Designing a minibinder for a TACK-group metallopeptidase domain

An exposed strand edge poses a chemical problem: its backbone groups already hydrogen-bond with water, so a binder must replace those bonds while also suiting the oily and charged side chains nearby. Here such an edge lies beside helices and loops in a metallopeptidase domain-containing protein from the TACK group of archaea. All structures and binding outcomes below are computer predictions, not measurements.

Target sequence: MMYAERLEKANSFDEIFSVVKSVVAKKLGLHRAGLSLVLADLPPNILALHEMGSNTIVMNRKTLEAISVQTEDKVVRNSYIFVILLHEYLHSFGFTDERKVREMVANVVVSTFGREHPAYTAAVNPLTLLDGKQIHLGSLSPPRPPTIVRDFDRESTPYIG

Starting binder, 90 residues: MKLIIISIKYLDDEEMKKALNELISILKEMGLKPSIISSAIPSGGEISGGVLVKNATDEELKEAAEKFIEKFKKYSPKYTVEVNLFTVSN

Folding the sequences together gives this model.
Amino acid sequence: MMYAERLEKANSFDEIFSVVKSVVAKKLGLHRAGLSLVLADLPPNILALHEMGSNTIVMNRKTLEAISVQTEDKVVRNSYIFVILLHEYLHSFGFTDERKVREMVANVVVSTFGREHPAYTAAVNPLTLLDGKQIHLGSLSPPRPPTIVRDFDRESTPYIG
Amino acid sequence: MKLIIISIKYLDDEEMKKALNELISILKEMGLKPSIISSAIPSGGEISGGVLVKNATDEELKEAAEKFIEKFKKYSPKYTVEVNLFTVSN
């Protein structure tokens, strides 16, 4: 199955992340396991974060909701998630230079999906997908505790005691 | 989980790493447990970075931010620094 078709058909963060890992393994020869995903309300200028040395990626729930409000196109939403997870996955290998990581993301995405795919738009500037509605996200929902995404990274999830 | 965001206009990535290490040093001297984060940040004219601090009070984070701003202004007076404090979990 083509990577673009796998991304279009993905119905969970785990399935999208599976595509991320496959692409990185093929294009860069890198792989790792044992990552967790948490959704949390972050400042609007941070789309996701990864504590260096930790196994946890935190994705901004407010920006994810803003994308979902702006578009009903599953490919656009999955492309946004793909690019954010790819970005943090690369950081998890120790690539700390933000500008270099952004270039790596763009190169991986263009070589995998082409310039016409929504993933390339997201790779260049993910806020292009948020066209103005992110400014009003705070009025859509009250502050909330973080949510752990269950069954994330199932391929290599270590046993938890 | 508490997040300190440093936004510094006109710095490159090398200067940002130096600023983050300075903030880390201040936090450690206060007995706190900081770590550097990677982040997906929207592109803009400013470079920003962040430090995550576990088990800190709001007052401790405000103190650290004030110490960082004071020290940064003495060594790099031409740069504008903005420090934002954010709580990720409660």

The binder's second strand initially pairs with the target backbone at L47, A48, H50 and M52. Each round makes replacements in the running best and is compared with it. Target residues are identified as such, and all others are the binder's.

Round 1. Q: D13 forms a salt bridge with target R99, the I41 backbone hydrogen-bonds to target R102, and loop residue P42 rests on target N45, L47 and L127. Predict the outcome of D13S/I41N/P42R on complex formation.

A: Complex formation is predicted to be strongly disfavoured, so the starting design stays. No reliable pose emerges. Losing a salt bridge or placing arginine against leucines could be responsible, but the replacements cannot be separated.

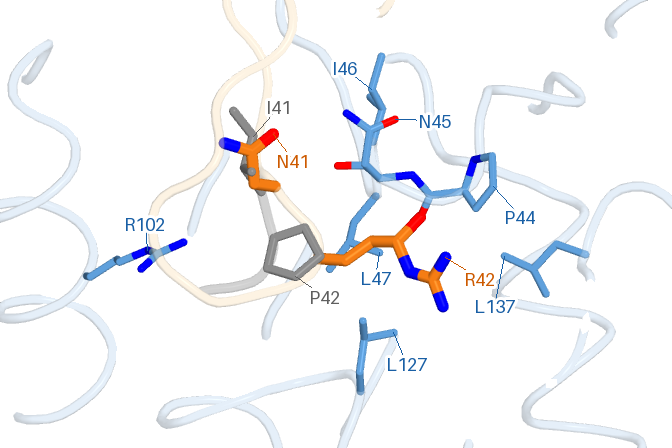
P42R and I41N near target N45, L47, R102 and L127, with old side chains gray, new ones orange and target residues blue. Throughout, dashed lines are the polar contacts of just the one model drawn; the description keeps to bonds found in a majority of the models.

Round 2. Q: On the pairing strand, the backbones of I36 and S39 bond to target M52 and H87 respectively. On the fourth strand, F86 touches target P43. Does I36R/S39L/F86H bring about stronger predicted binding?

A: Yes, stronger binding is predicted, and this becomes the running best. R36 keeps the backbone pairing and also lies against target M52, L39 meets target I46, and H86 stays on target P43. K17 gains a salt bridge with target D97. Added nonpolar contact plausibly contributes.

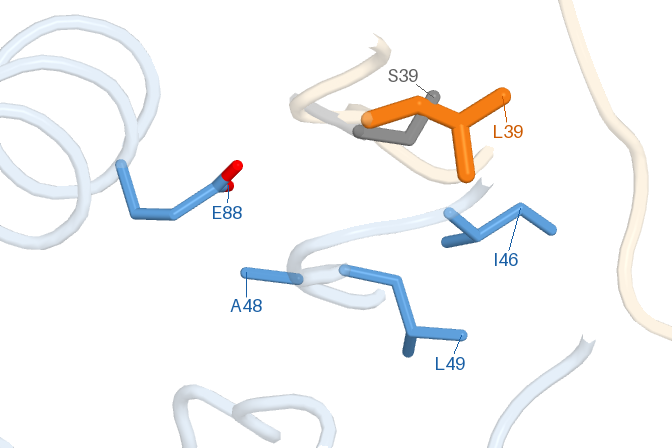
S39L with target I46, A48, L49 and E88.

Round 3. Q: A40 pairs with the backbone of target L47 and A48, while its strand neighbour I41 touches target N45 and I46. Is the A40S/I41T variant predicted to bind more strongly?

A: No, it appears comparable and is not kept. S40 retains the pairing and hydrogen-bonds to target H87 and E88, while T41 bonds to target R102. These bonds may only repay the cost of displacing water.

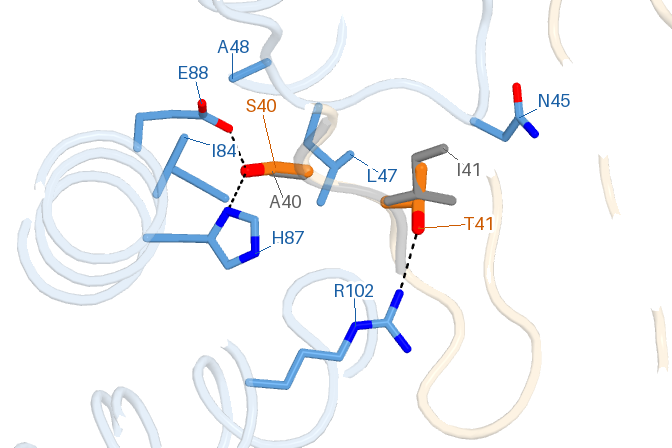
A40S and I41T among target N45, H87, E88 and R102.

Round 4. Q: L3, on the first strand, contacts target L49, and L39 contacts target I46. I47, on the third strand, lies against target E98 and R99. Suppose L3V/L39Q/I47E were present. Would the predicted binding be poorer?

A: Yes, poorer, so the running best stands. V3 has no lasting contact, Q39 still touches target I46, and E47 forms a salt bridge with target R102, while K17 loses its own. The new charge pair may not compensate for lost hydrophobic packing.

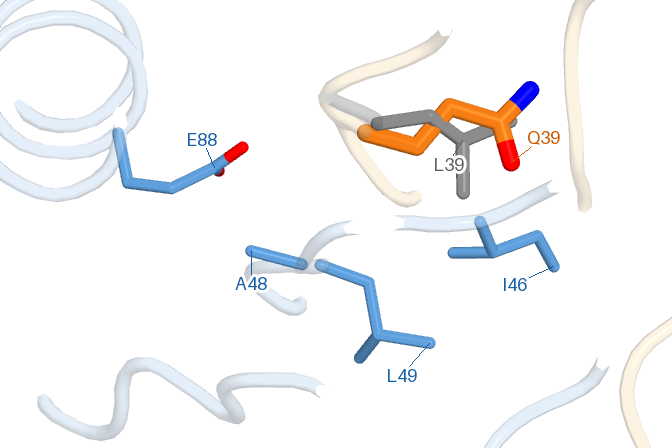
L39Q beside target I46, A48, L49 and E88.

Round 5. Q: Loop residue Y10 grazes target R99, I37 lies on target H50 and E51, and A40 pairs with target L47 and A48. Predict how Y10N/I37Y/A40T affects complex formation.

A: It is predicted to be strongly disfavoured, and the variant is dropped. Without a dependable pose the cause is uncertain, though a ring at 37 or a branched side chain at 40 might disturb the pairing.

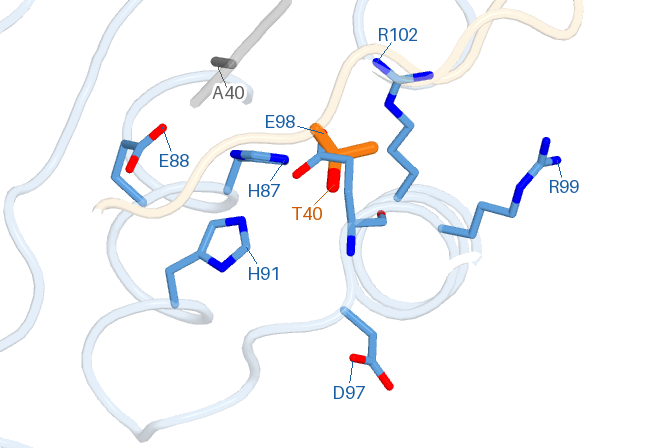
A40T, laid onto the earlier design's pose, near target H87, E88 and H91.

Round 6. Q: S38 pairs with target H50, hydrogen-bonds to target E88 and touches target H91. Loop residue K54 forms a salt bridge with target E51. Does S38L/K54R strengthen the modelled binding?

A: Yes, modelled binding strengthens, and both replacements carry forward. L38 gives up the serine's side-chain bonds but keeps the pairing and nestles against target M52, H91 and T96. R54 preserves the salt bridge. Filling the space between the target's strand and helix is a likely benefit, though not tested alone.

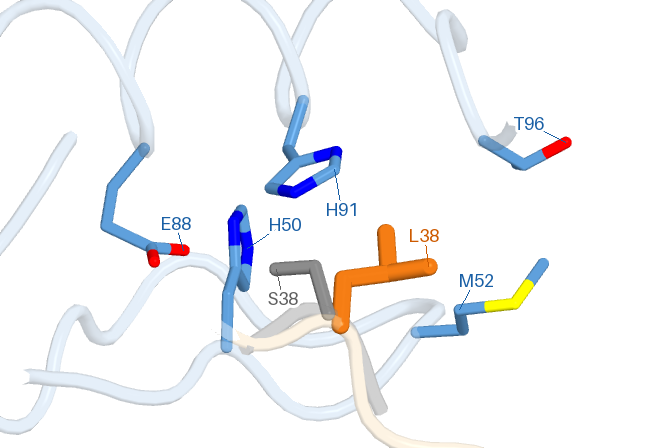
S38L among target H50, M52, E88, H91 and T96.

Round 7. Q: The I41 backbone bonds to target R102, R54 pairs its charge with target E51, and H86 touches target P43. Is the I41Y/R54N/H86V variant expected to bind more strongly?

A: No, it is expected to bind far more weakly and is discarded. The model finds no convincing arrangement. Tyrosine may crowd position 41, but a charge and a ring also vanish elsewhere.

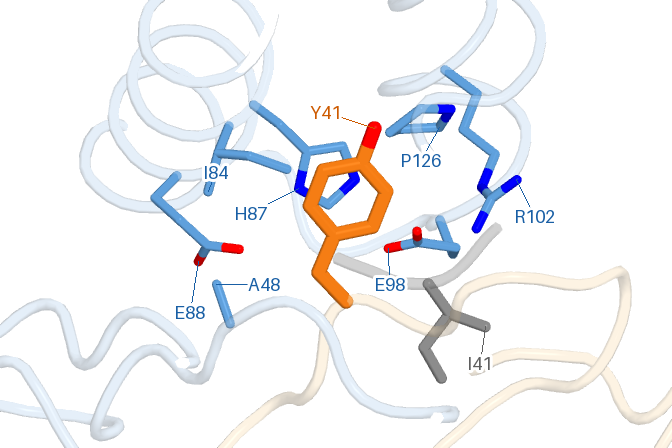
I41Y with target H87, E98, R102 and P126.

Round 8. Q: R36 pairs with target M52 and bonds to the backbone of target T96. The L39 backbone bonds to target H87 and H91, and V88, on the fourth strand, touches target L42. Suppose R36N/L39M/V88L were present. Would this be a poorer binder in the model?

A: Yes, a poorer one in the model, and it is not kept. The pose shifts: M39 and I37 now pair with target H50 and M52, N36 moves to target E51, and L88 only brushes target D41 and L42. The strand seems to slip by one residue, probably costing L11 and D13 their contacts with target R99.

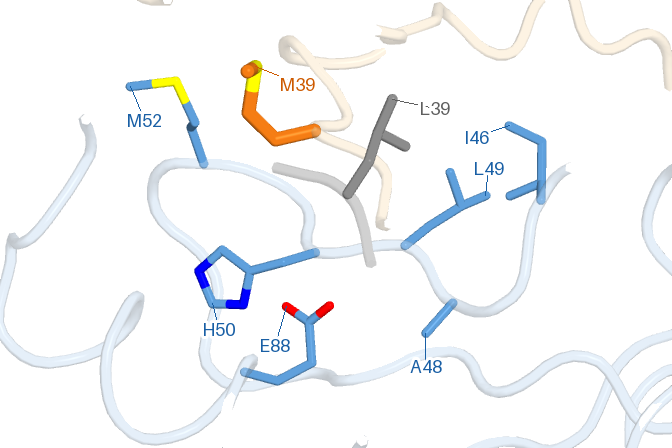
L39M near target I46, L49, H50 and M52.

Round 9. Q: K17, in the first helix, now only grazes target D97, and loop residue G45 has no stable target contact. Predict the effect of K17N/G45D on complex formation.

A: Complex formation is predicted to be favoured, giving a new running best. N17 hydrogen-bonds to target D97, perhaps because a short amide is easier to hold in place than a flexible lysine. D45 has no stable contact either, so the contacts reveal no role for it.

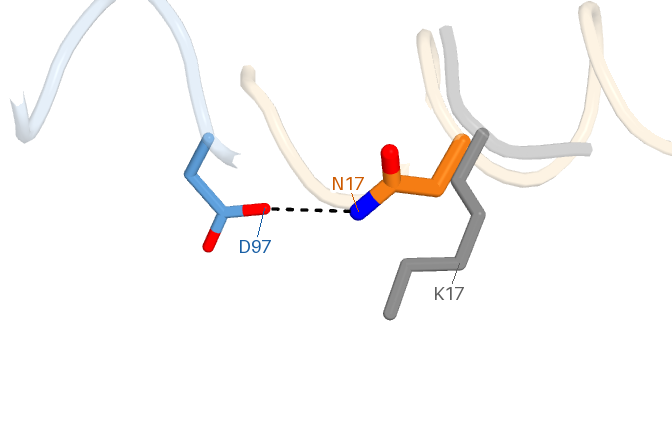
K17N beside target D97.

Round 10. Q: The L39 backbone bonds to target H87 and H91, and I47 rests against target E98 and R99. Does L39Y/I47V bring about stronger computed binding?

A: No, computed binding weakens, and the running best is unchanged. Y39 lies on target I46 and L49, but V47 scarcely reaches target R99. D13 loses bonds to the backbone of target E98 and K100, and N17 releases target D97. Valine may be too short to support this region, or tyrosine may displace it.

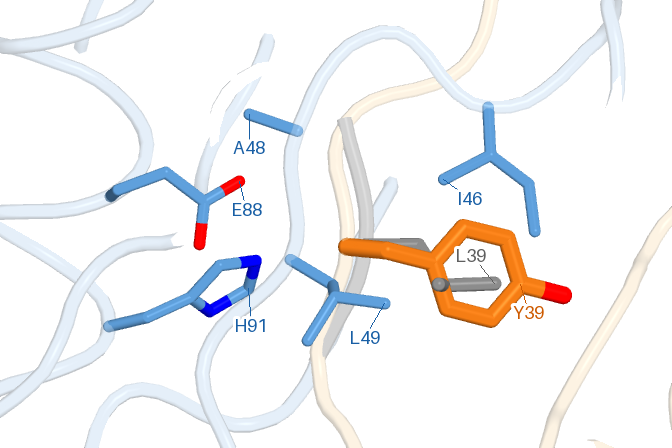
L39Y near target I46, L49 and H91.

Round 11. Q: R36 contacts target M52 and T96, L39 bonds to target H87 and H91, and I47 touches target E98 and R99. Is the R36K/L39F/I47Q variant predicted to bind more strongly?

A: No, it appears to bind much more weakly and is set aside. K36 and Q47 have no persistent contacts, and D13 loses its bonds to the target backbone. F39 pairs with target L47 and A48, the usual partners of A40, again suggesting a slipped strand.

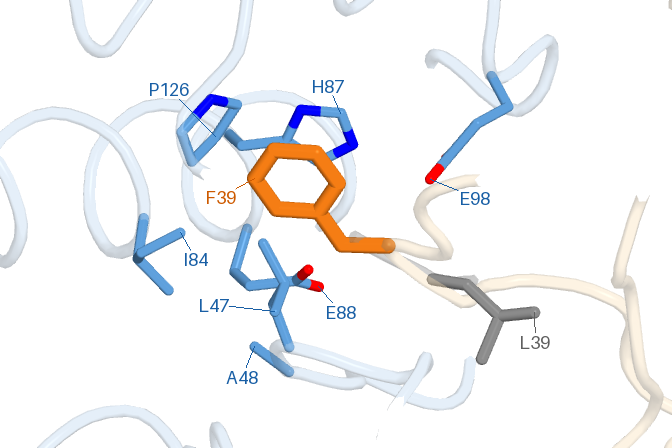
L39F among target L47, A48, I84 and H87.

Round 12. Q: In the binder's loops, L11 brushes target R99, P42 rests on target L47 and L127, and G44 has no lasting contact. Suppose L11I/P42V/G44P were present. Would predicted binding suffer?

A: No, it is predicted to improve, and all three are kept. V42 retains the packing and pairs with the backbone of target N45, probably using the amide hydrogen that proline lacks. The backbones of I11 and P44 bond to target R99 and R102 respectively. Proline at 44 may also stiffen the loop.

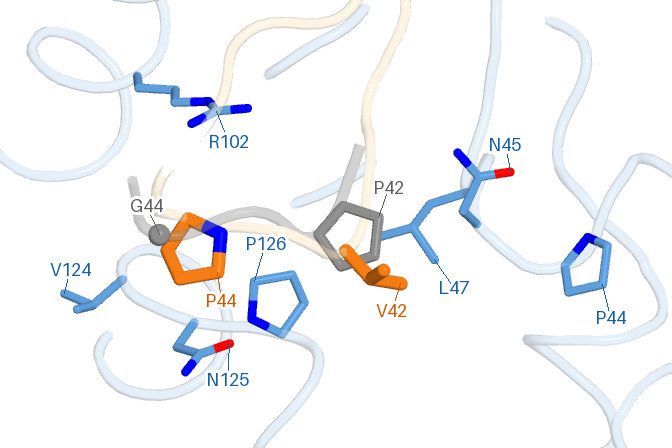
P42V and G44P near target N45, L47 and R102.

Round 13. Q: I37 touches target E51, I47 lies against target E98 and R99, and loop residue S89 grazes target R144 and P146. Predict the outcome of I37A/I47L/S89G.

A: Complex formation is predicted to be essentially unaffected, so the running best stays. L47 keeps the isoleucine's contacts, A37 only skims target H50 and E51, and G89 has no steady partner. Leucine seems an adequate substitute at 47, and the trimmed side chains probably contribute little.

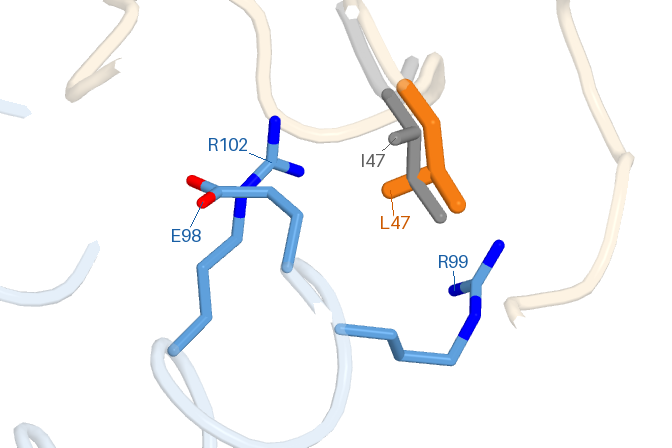
I47L against target E98, R99 and R102.

Round 14. Q: I41 now only brushes target N45, L47, R102 and P126, while V88 touches target L42. Does I41S/V88I bring about stronger predicted binding?

A: Yes, stronger binding is predicted, and the pair carries forward. S41 hydrogen-bonds to the backbone of target N45, and I88 spans target L42 and P146. S7 and E46 also gain bonds to target N45, although L39 and A40 lose theirs to target H87 and E88. A small serine may let the binder settle around this target loop while the longer isoleucine extends the packing.

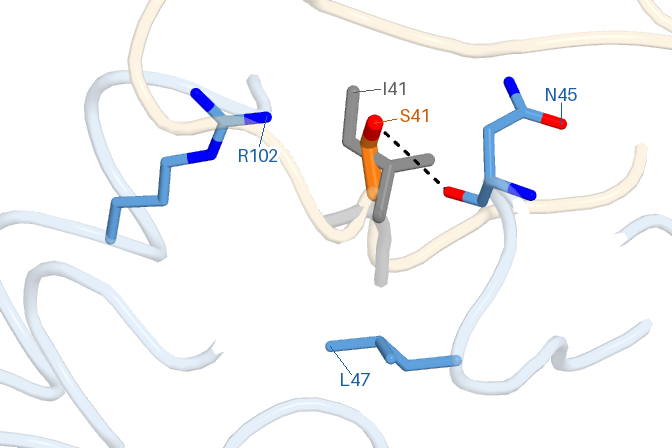
I41S with target N45, L47 and R102.

Round 15. Q: P44 bonds through its backbone to target R102 and touches target N125. H86 bonds to the backbone of target D41 and lies on target L42 and P43. Is the P44Q/H86W variant expected to bind more strongly?

A: No, predicted binding is comparable, and it is not adopted. Q44 keeps the bond to target R102 and reaches target R99 and V124, while W86 preserves the histidine's contacts. The extra contacts bring no evident gain, possibly because glutamine is more flexible.

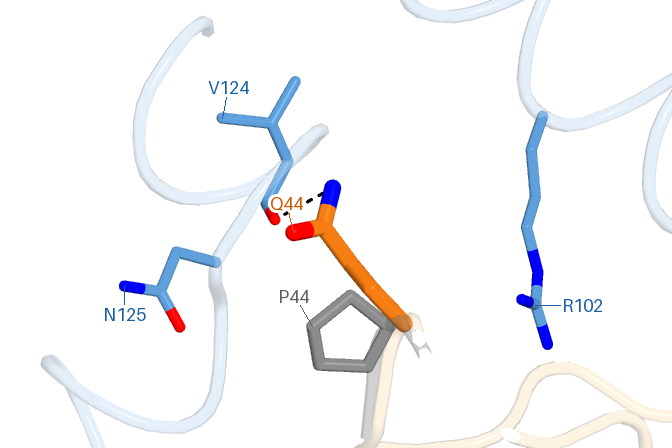
P44Q near target R102, V124 and N125.

Round 16. Q: A40 pairs with target L47 and A48 and touches target H87. E46, on the third strand, bonds to target N45 and R102. Suppose A40M/E46P were present. Would this be a poorer binder by prediction?

A: No, it is predicted to be about as good, and the running best remains. M40 keeps the pairing and adds packing on target L47 and I84, while P46 loses the glutamate's bonds. D45 gains a salt bridge with target R99. Gains and losses may cancel.

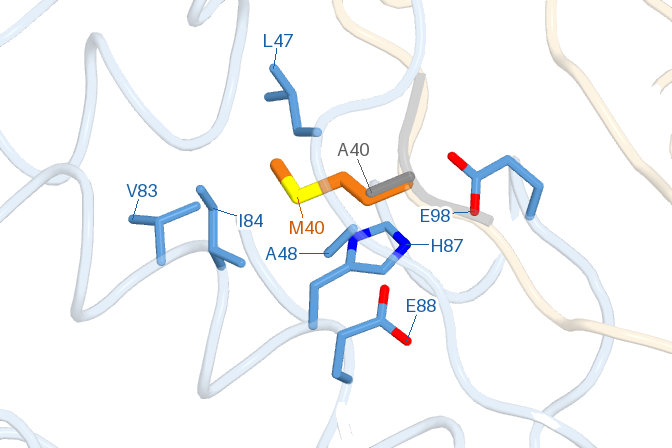
A40M among target L47, A48, I84 and H87.

Round 17. Q: A40 pairs with target L47 and A48, R54 forms a salt bridge with target E51, and H86 contacts target D41, L42 and P43. Predict the outcome of A40L/R54V/H86F.

A: Little change in complex formation is predicted, so the variant is not kept. L40 packs much as methionine does, V54 loses the salt bridge, and F86 keeps the ring contacts without the hydrogen bond. Either these features matter little or the extra packing offsets their loss.

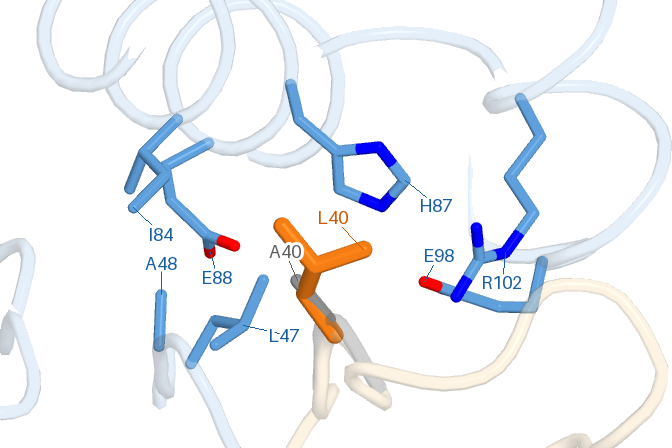
A40L among target L47, A48, I84 and H87.

The overall best is the round 14 design, which accumulates the replacements of rounds 2, 6, 9, 12 and 14. It is predicted to bind far better than the start, with a confidently modelled interface.

Final binder: MKLIIISIKYIDDEEMNKALNELISILKEMGLKPSRILLASVSPDEISGGVLVRNATDEELKEAAEKFIEKFKKYSPKYTVEVNLHTISN

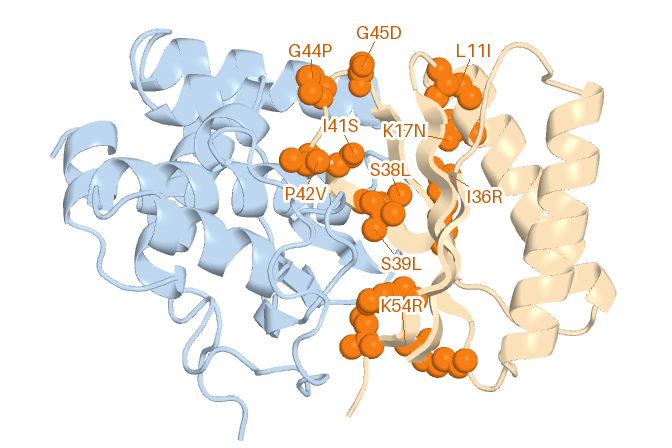
The final complex, with the target pale blue, the binder pale orange and side chains that differ from the start shown as orange spheres.

What does this target want? Because replacements came in groups, individual preferences are inferences. The predictions favor a strand held in register, with binder positions 36, 38, 40 and 42 pairing with target M52, H50, L47/A48 and N45. They favor arginine at 36, leucine at 38 and 39, a small hydroxyl side chain at 41 and valine at 42. Position 40 accepts alanine, serine, methionine or leucine.

Around that strand, the predictions favor isoleucine or leucine at 47 against target E98 and R99, with D13 and N17 bonding to the target's D97–K100 stretch. They also favor a ring at 86 and isoleucine at 88 over target L42, P43 and P146. The salt bridge from position 54 appears negotiable.

Choices to avoid, though each is seen only alongside other replacements, include shorter or polar side chains at 47, aromatic ones at 37, 39 or 41, and arginine at 42. Combinations that shift the strand's register are also predicted to weaken binding, even when they create new contacts.